Editing an antibody against a Bacillaceae permease subunit

The surface this antibody covers is a patch of phenylalanine-rich strands bordered by loops that carry several acidic side chains. It belongs to a TIGR03943 family putative permease subunit from Bacillaceae, possibly one domain of that protein. All structures and outcomes here come from computation, and nothing has been measured.

Target: KGKKEFVTKENINLKDDDVLKGMEKIDNYPGEFTGKKLSFKGFVFRDDSSKKEQYFLFRFGIIHCVADSGVYGMLVKKPEGVEWKNDDWIQIEGEISTEFYQPFHANIPVLEVTKWNKVEQPKEQYVFRGAD

Starting antibody Fv: VH: DVQLQESGPSLVKPSQTLSLTCSVTGDFARLLRWSWIRKFPGNRLEYMGYVDPLGRTGYNPSLKSRISITRDTSKNQYYLDLNSVTTEDTATYYCANFSGEYWGQGTLVTVSA VL: DIVLTQSPATLSVTPGNSVSLSCRASQSVSSVLHWYQQKSHESPRLLIKAASTRLSGIPSRFSGSGSGTDFTLSINSVETEDFGMYFCQQLYSFPLTFGGGTKLEIK

Computed backbone of the complex, before any changes:
Amino acid sequence: KGKKEFVTKENINLKDDDVLKGMEKIDNYPGEFTGKKLSFKGFVFRDDSSKKEQYFLFRFGIIHCVADSGVYGMLVKKPEGVEWKNDDWIQIEGEISTEFYQPFHANIPVLEVTKWNKVEQPKEQYVFRGAD
Amino acid sequence: DVQLQESGPSLVKPSQTLSLTCSVTGDFARLLRWSWIRKFPGNRLEYMGYVDPLGRTGYNPSLKSRISITRDTSKNQYYLDLNSVTTEDTATYYCANFSGEYWGQGTLVTVSA
Amino acid sequence: DIVLTQSPATLSVTPGNSVSLSCRASQSVSSVLHWYQQKSHESPRLLIKAASTRLSGIPSRFSGSGSGTDFTLSINSVETEDFGMYFCQQLYSFPLTFGGGTKLEIK
Repeated sequence: KGKKEFVTKENINLKDDDVLKGMEKIDNYPGEFTGKKLSFKGFVFRDDSSKKEQYFLFRFGIIHCVADSGVYGMLVKKPEGVEWKNDDWIQIEGEISTEFYQPFHANIPVLEVTKWNKVEQPKEQYVFRGAD
Repeated sequence: DVQLQESGPSLVKPSQTLSLTCSVTGDFARLLRWSWIRKFPGNRLEYMGYVDPLGRTGYNPSLKSRISITRDTSKNQYYLDLNSVTTEDTATYYCANFSGEYWGQGTLVTVSA
Repeated sequence: DIVLTQSPATLSVTPGNSVSLSCRASQSVSSVLHWYQQKSHESPRLLIKAASTRLSGIPSRFSGSGSGTDFTLSINSVETEDFGMYFCQQLYSFPLTFGGGTKLEIK
């Protein structure tokens, strides 16, 4: 039941208080979210294995305590001709799909970008997972 | 893949500052928390402290503010400074990520007059 | 600080036999306990995370169990490559702490 929380919406707008829970649901049930619109903000991360037009957008998150903190987000296909640098903070909107990501040897959720804008880095970058 | 290498002097005199560098490879490295751990003669391990992706630190209280962990994310380097060392600080020093999946090879530092 | 007491301090075993290594915490650490192997002149190698989750690439003869204060690392049919030191580490409460280790040696 709780695992279906976001799946009934066609437009999913994740904010600081639900972004970790939302990313968890998308990772756990990617087929239920394919084709839906998603927006959230995070920082840009590109690794060496990414295609030139692919980046991750992440948030730092805490589940129980600082000892269990980590990164949460998804692979993003940015628009052509746009340059994002590591650690840029952006608000992004797009359509969820899936794609084989060779470094993980798995299909993962991907956001096909339709809108974006740079935003200020939050004073507090860590977000907490809400209760189910 | 992530690889770690500690570097720095192998011999330090009492009262000086022990300074070590952890060089890390891999694009995801700056998203991890990085720790310094030391192993004393006699196989006792001590967790010294960490730095997180935001530059925030946590230090073992046993080191009494002698410790400083800093970083340069543009170089993927993480630094340990331990002030006012004594012979009791002789140990093999390791860098590792917080969760313990990646460790450097370790570097023996001897504190001796 | 949470104290982790490992026993026995030294365990002598003939290859092919099975052993269990104990780690006892001075207070509950839930399941937030890791097991490491360290051979001479090598860095610690993480075997088991979160009490019972074996890392990829770790032989299936290694297994972990327990929660709260009492934890066990089991090695079925010890092989010659398994000799060395074994440490537990709690990551439940800062500062993170290690046990004193168990030396696994050939009988």

Numbering runs sequentially along each chain. Antibody residues are marked heavy or light, and unmarked residues belong to the target. At the start, heavy F28, R30 and L31 in CDR-H1 cover the aromatic patch, with heavy L31 against F43, F45, F58, F60 and V71. Heavy R33 meets the V66–S69 loop, and CDR-H2 reaches F60 and E124–Y126. Each variant is compared with the reference, the best design so far.

1. What does heavy D27→S/F28→L/F98→M do? Prediction: binding is weaker, and the variant cannot be placed reliably on the target. In the reference, heavy D27 sits near the like-charged D47, heavy F28 rests on F45, F56 and F58, and heavy F98 in CDR-H3 touches A67. Serine should ease the repulsion, but losing both rings may cost more.

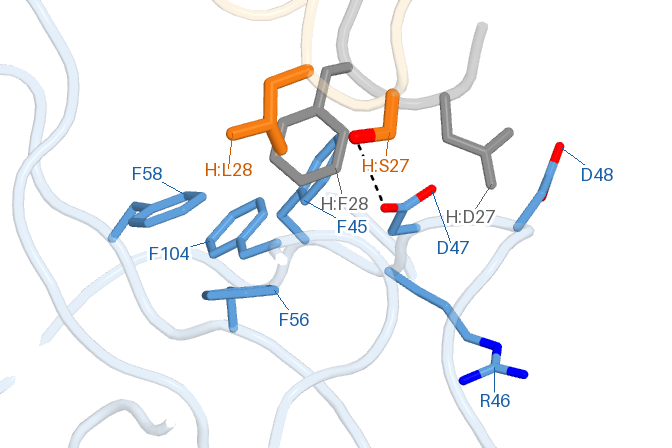
Heavy F28→L/D27→S near target F45, D47, F56 and F58, with old side chains gray, new ones orange and target residues blue. Here and below, any dashes link polar atoms that lie close in one sampled model; some don't hold up in repeat predictions, and the text doesn't count them.

2. How does heavy D27→Y/R56→T fare? Prediction: the variant binds worse, with no dependable binding position. Tyrosine replaces the charge near D47 with a bulky ring. Threonine, in CDR-H2, is neutral and probably too short to replace the arginine's salt bridge with E124 and contact with Y126. Either edit could be responsible.

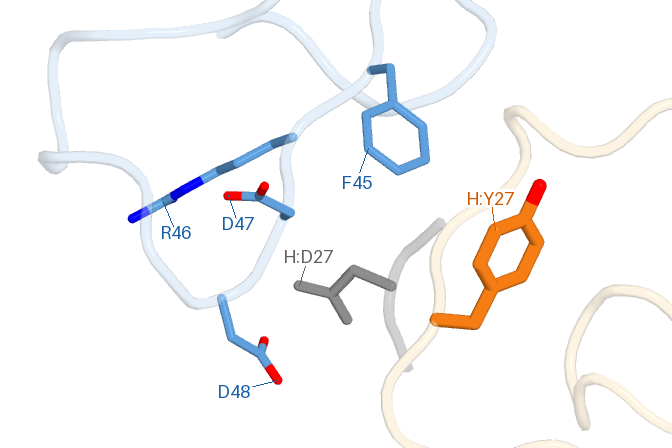
Heavy D27→Y near target F45, R46 and D47, with the variant laid onto the earlier design's pose.

3. What follows from heavy L32→E/W34→L with light V32→A? Prediction: binding is reduced, and the arrangement of the complex is uncertain. None of these residues, in CDR-H1 and CDR-L1, touches the target steadily, so contacts do not explain the result. A new charge and the loss of tryptophan might disturb the support beneath CDR-H1.

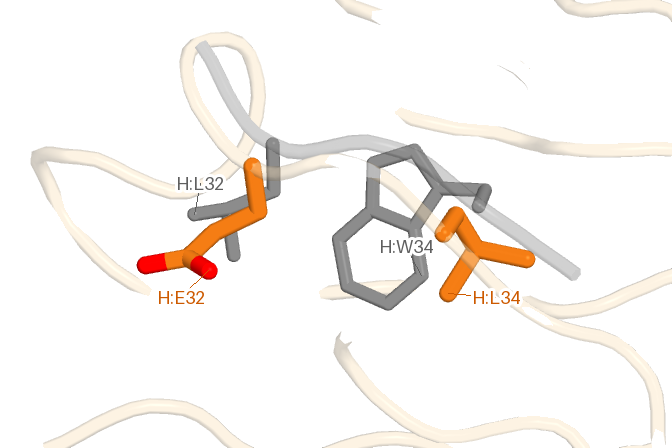
Heavy L32→E/W34→L, with no target residue close enough to draw.

4. What about heavy R33→L/D52→Y? Prediction: the pair is expected to reduce affinity and gives no trustworthy placement. Heavy R33 hydrogen-bonds to S69 and to the backbone of V66, A67 and S69, while heavy D52 hydrogen-bonds to Y126. Leucine cannot make such bonds, and tyrosine may crowd the space that aspartate occupies.

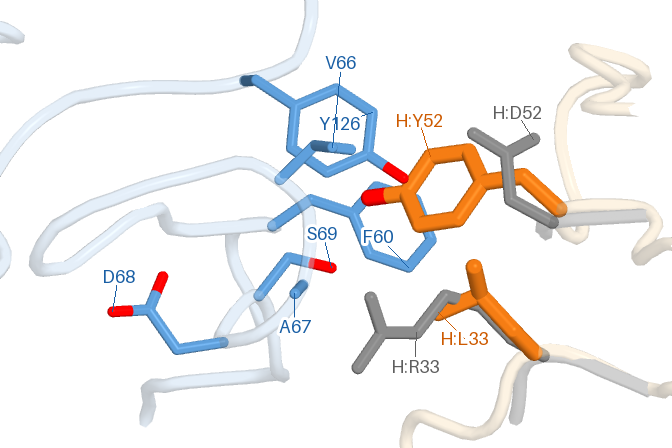
Heavy R33→L/D52→Y near target V66–S69 and Y126, with the variant laid onto the earlier design's pose.

5. What happens with heavy D27→G/F28→Y? Prediction: binding is weaker, and how the variant sits is unresolved. Glycine removes the charge beside D47 but may loosen the loop. Tyrosine keeps the ring that meets F45, F56 and F58, yet adds a hydroxyl that may suit this nonpolar patch poorly. The starting design remains the reference.

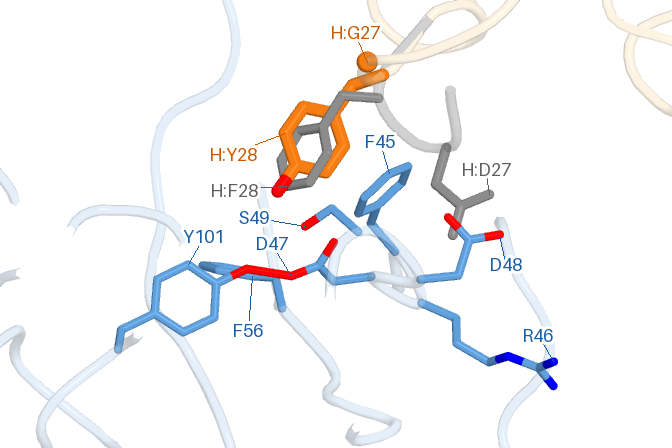
Heavy F28→Y/D27→G near target F45, D47 and F56.

6. What does light F94→L do? Prediction: binding is improved. Neither side chain at this CDR-L3 position makes a lasting contact with the target, so the gain has no direct explanation. The smaller leucine may let nearby loops settle differently. This variant becomes the reference.

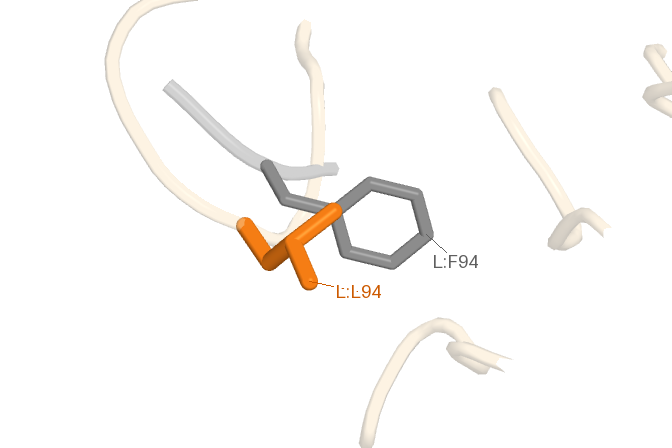
Light F94→L, with no target residue close enough to draw.

7. How does heavy R33→M compare? Prediction: binding is essentially unchanged. Methionine gives up the arginine's hydrogen bonds to the V66–S69 loop and lies against V66 instead. This suggests that nonpolar contact can substitute for those bonds. The edit is not kept.

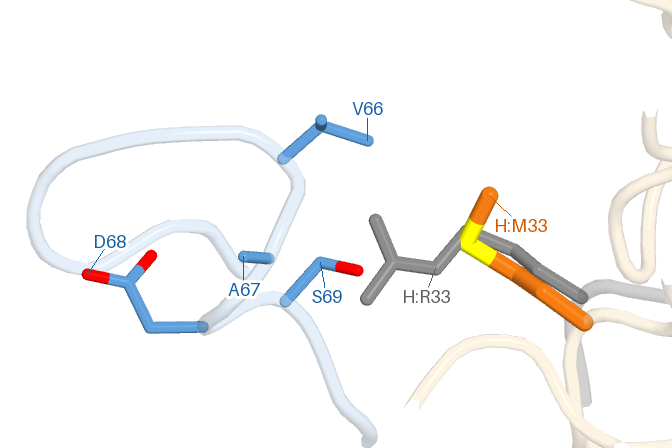
Heavy R33→M beside target V66, A67, D68 and S69.

8. What comes of heavy R33→S/L54→S? Prediction: the variant binds worse, and its position on the target is in doubt. In the reference, heavy R33 bonds to the V66–S69 loop and heavy L54 nestles against F60, Q125 and Y126. Small, polar serines probably leave these surfaces poorly covered, though their effects cannot be separated.

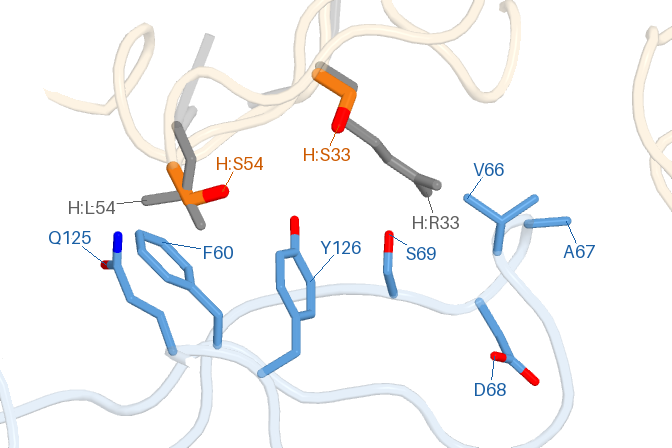
Heavy L54→S/R33→S near target F60, V66–S69, Q125 and Y126.

9. What is the effect of heavy F28→V/R30→K? Prediction: binding is much weaker, with no reliable model of the complex. Heavy F28 here contacts F45, D47 and F56, which valine may be too short to reach. Heavy R30 lies on F45, hydrogen-bonds to N86 and forms a salt bridge with D87. Lysine keeps the charge but lacks the flat guanidinium group that suits both stacking and bonding.

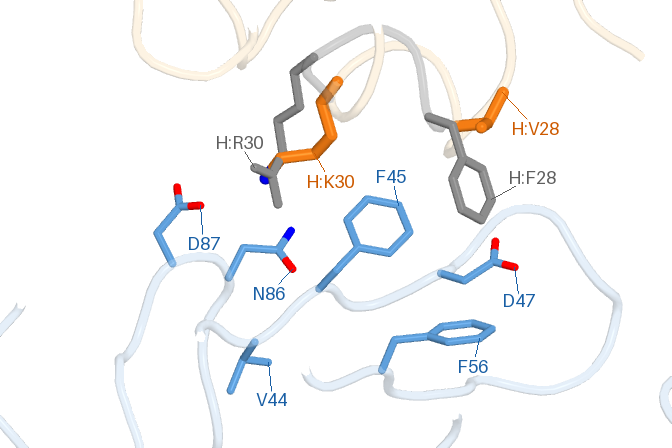
Heavy R30→K/F28→V near target F45, F56, N86 and D87.

10. How does heavy R33→P/T57→P with light V32→A fare? Prediction: the combination is expected to enhance affinity. Heavy P33 trades the arginine's hydrogen bonds for contact with A67, and heavy Y50 now meets V66, although heavy R30 loses its bond to N86. Light V32 only grazes A67, and neither light A32 nor either residue at heavy 57 has a steady contact. The prolines may stiffen their loops, but no single edit can be credited. All three enter the reference.

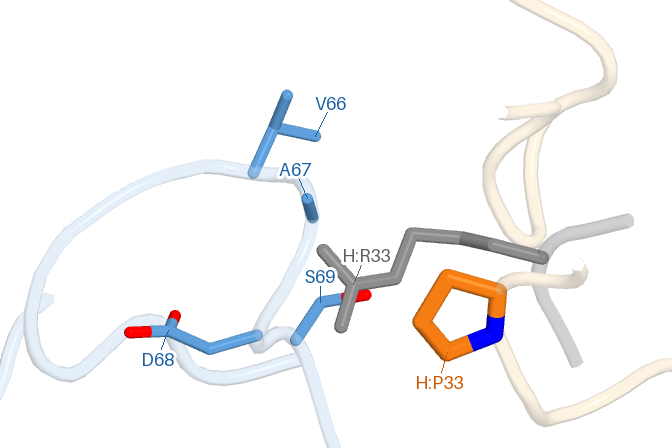
Heavy R33→P beside target V66, A67, D68 and S69.

11. What does heavy P53→V/L54→Q do? Prediction: binding is greatly reduced, and no convincing placement emerges. Both original residues lie against F60, and heavy L54 also meets Q125 and Y126. Valine removes proline's constraint on the CDR-H2 turn, while glutamine brings a polar group to an aromatic surface. Either could spoil the fit.

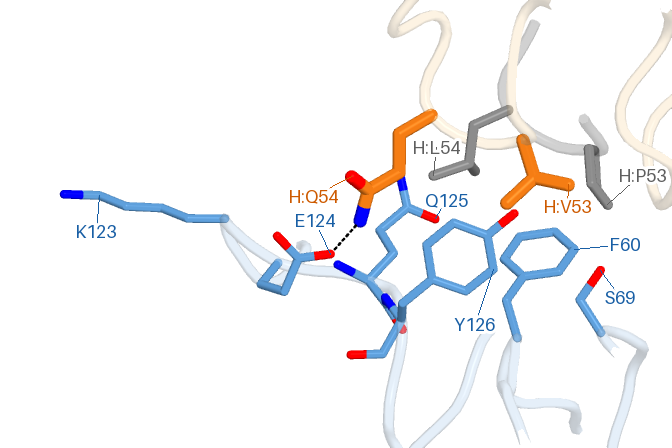
Heavy L54→Q/P53→V near target F60, Q125 and Y126.

12. What follows from heavy G55→D with light Y92→E? Prediction: binding is much stronger. Heavy 55 in CDR-H2 has no steady contact before or after, and light 92 in CDR-L3 goes from none to just brushing H64 and C65. Elsewhere, heavy P33 gains contact with S69, heavy S99 hydrogen-bonds to the S69 backbone, and light A32 meets H64, while heavy F98 leaves A67. The benefit may therefore come from a resettling around this target loop. Both edits are carried into the reference.

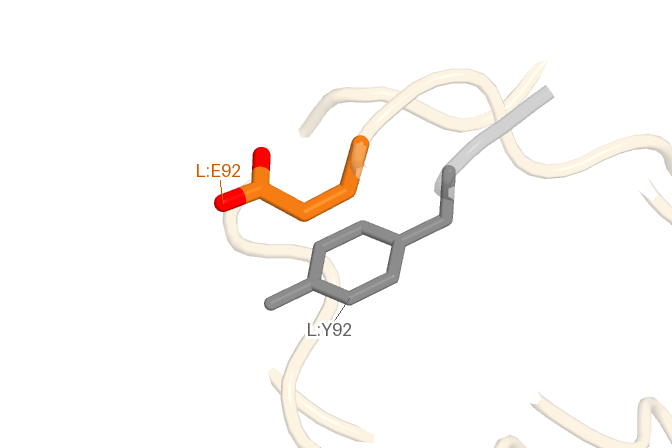
Light Y92→E, with no target residue close enough to draw.

13. What happens with heavy Y50→E? Prediction: the variant binds far worse. This CDR-H2 tyrosine covers V66 and A67, whereas glutamate holds no steady contact. Heavy P33 also loses A67 and S69, and heavy D52 loses V66. A charged side chain seems a poor partner for these nonpolar residues, and the ring may also help seat its neighbours.

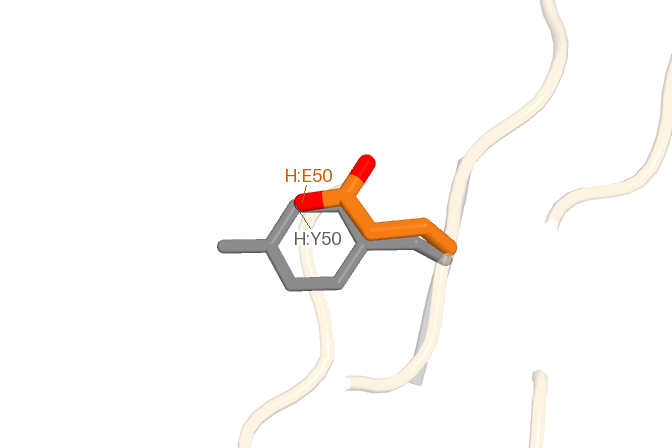
Heavy Y50→E, with the old binder laid onto the new pose and no target residue close enough to draw.

14. What about heavy P33→G with light A32→V/S93→K? Prediction: binding is sharply reduced. Glycine loses the proline's contacts with A67 and S69. Light V32 still meets H64, and light 93 has no steady contact either way. Heavy F98 shifts from D68 to V66 and A67, light L91 leaves D68, and heavy S99 loses its bond to S69. Removing proline plausibly loosens the fit, though the light edits may contribute.

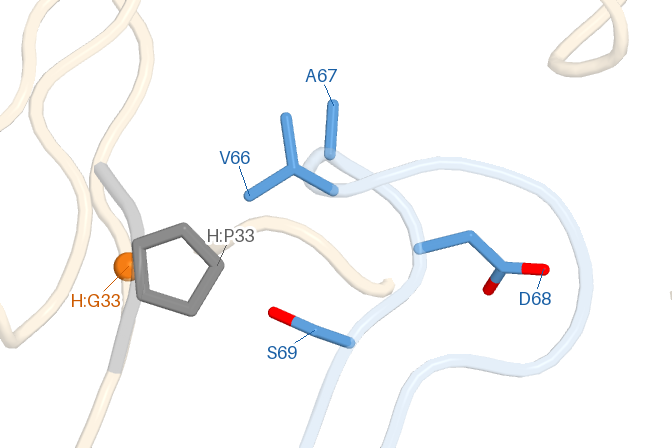
Heavy P33→G beside target V66, A67, D68 and S69.

The best design overall is variant 12, which carries heavy R33→P/G55→D/T57→P and light V32→A/Y92→E/F94→L. It is predicted to bind far better than the start, and its interface is modelled with confidence.

Final design: VH: DVQLQESGPSLVKPSQTLSLTCSVTGDFARLLPWSWIRKFPGNRLEYMGYVDPLDRPGYNPSLKSRISITRDTSKNQYYLDLNSVTTEDTATYYCANFSGEYWGQGTLVTVSA VL: DIVLTQSPATLSVTPGNSVSLSCRASQSVSSALHWYQQKSHESPRLLIKAASTRLSGIPSRFSGSGSGTDFTLSINSVETEDFGMYFCQQLESLPLTFGGGTKLEIK

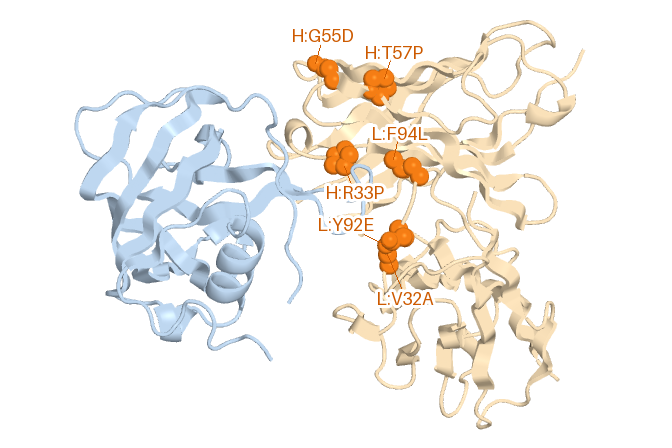
The whole final complex, with the target pale blue, the binder pale orange and side chains that differ from the start as orange spheres.

For the aromatic patch, the predictions favor nonpolar cover from heavy F28, L31 (never varied) and P53. Around its edge, they favor keeping heavy R30 paired with D87, heavy D52 bonded to Y126 and heavy L54 against Q125 and Y126. Most of this evidence comes from combined edits. Heavy D27 remains near D47, but no variant isolates the effect of that like charge.

Along H64–S69, the predictions favor close, largely nonpolar contact: an aromatic ring at heavy 50, proline at heavy 33, and support from heavy F98 and light A32, L91 and L96, with heavy S99 bonding to the backbone. At the margins, they favor leucine at light 94 and the acidic pair heavy D55 and light E92. They argue most directly against glutamate at heavy 50, and more tentatively against glycine or serine at heavy 33, replacing the phenylalanine at heavy 28, and polar side chains at heavy 54.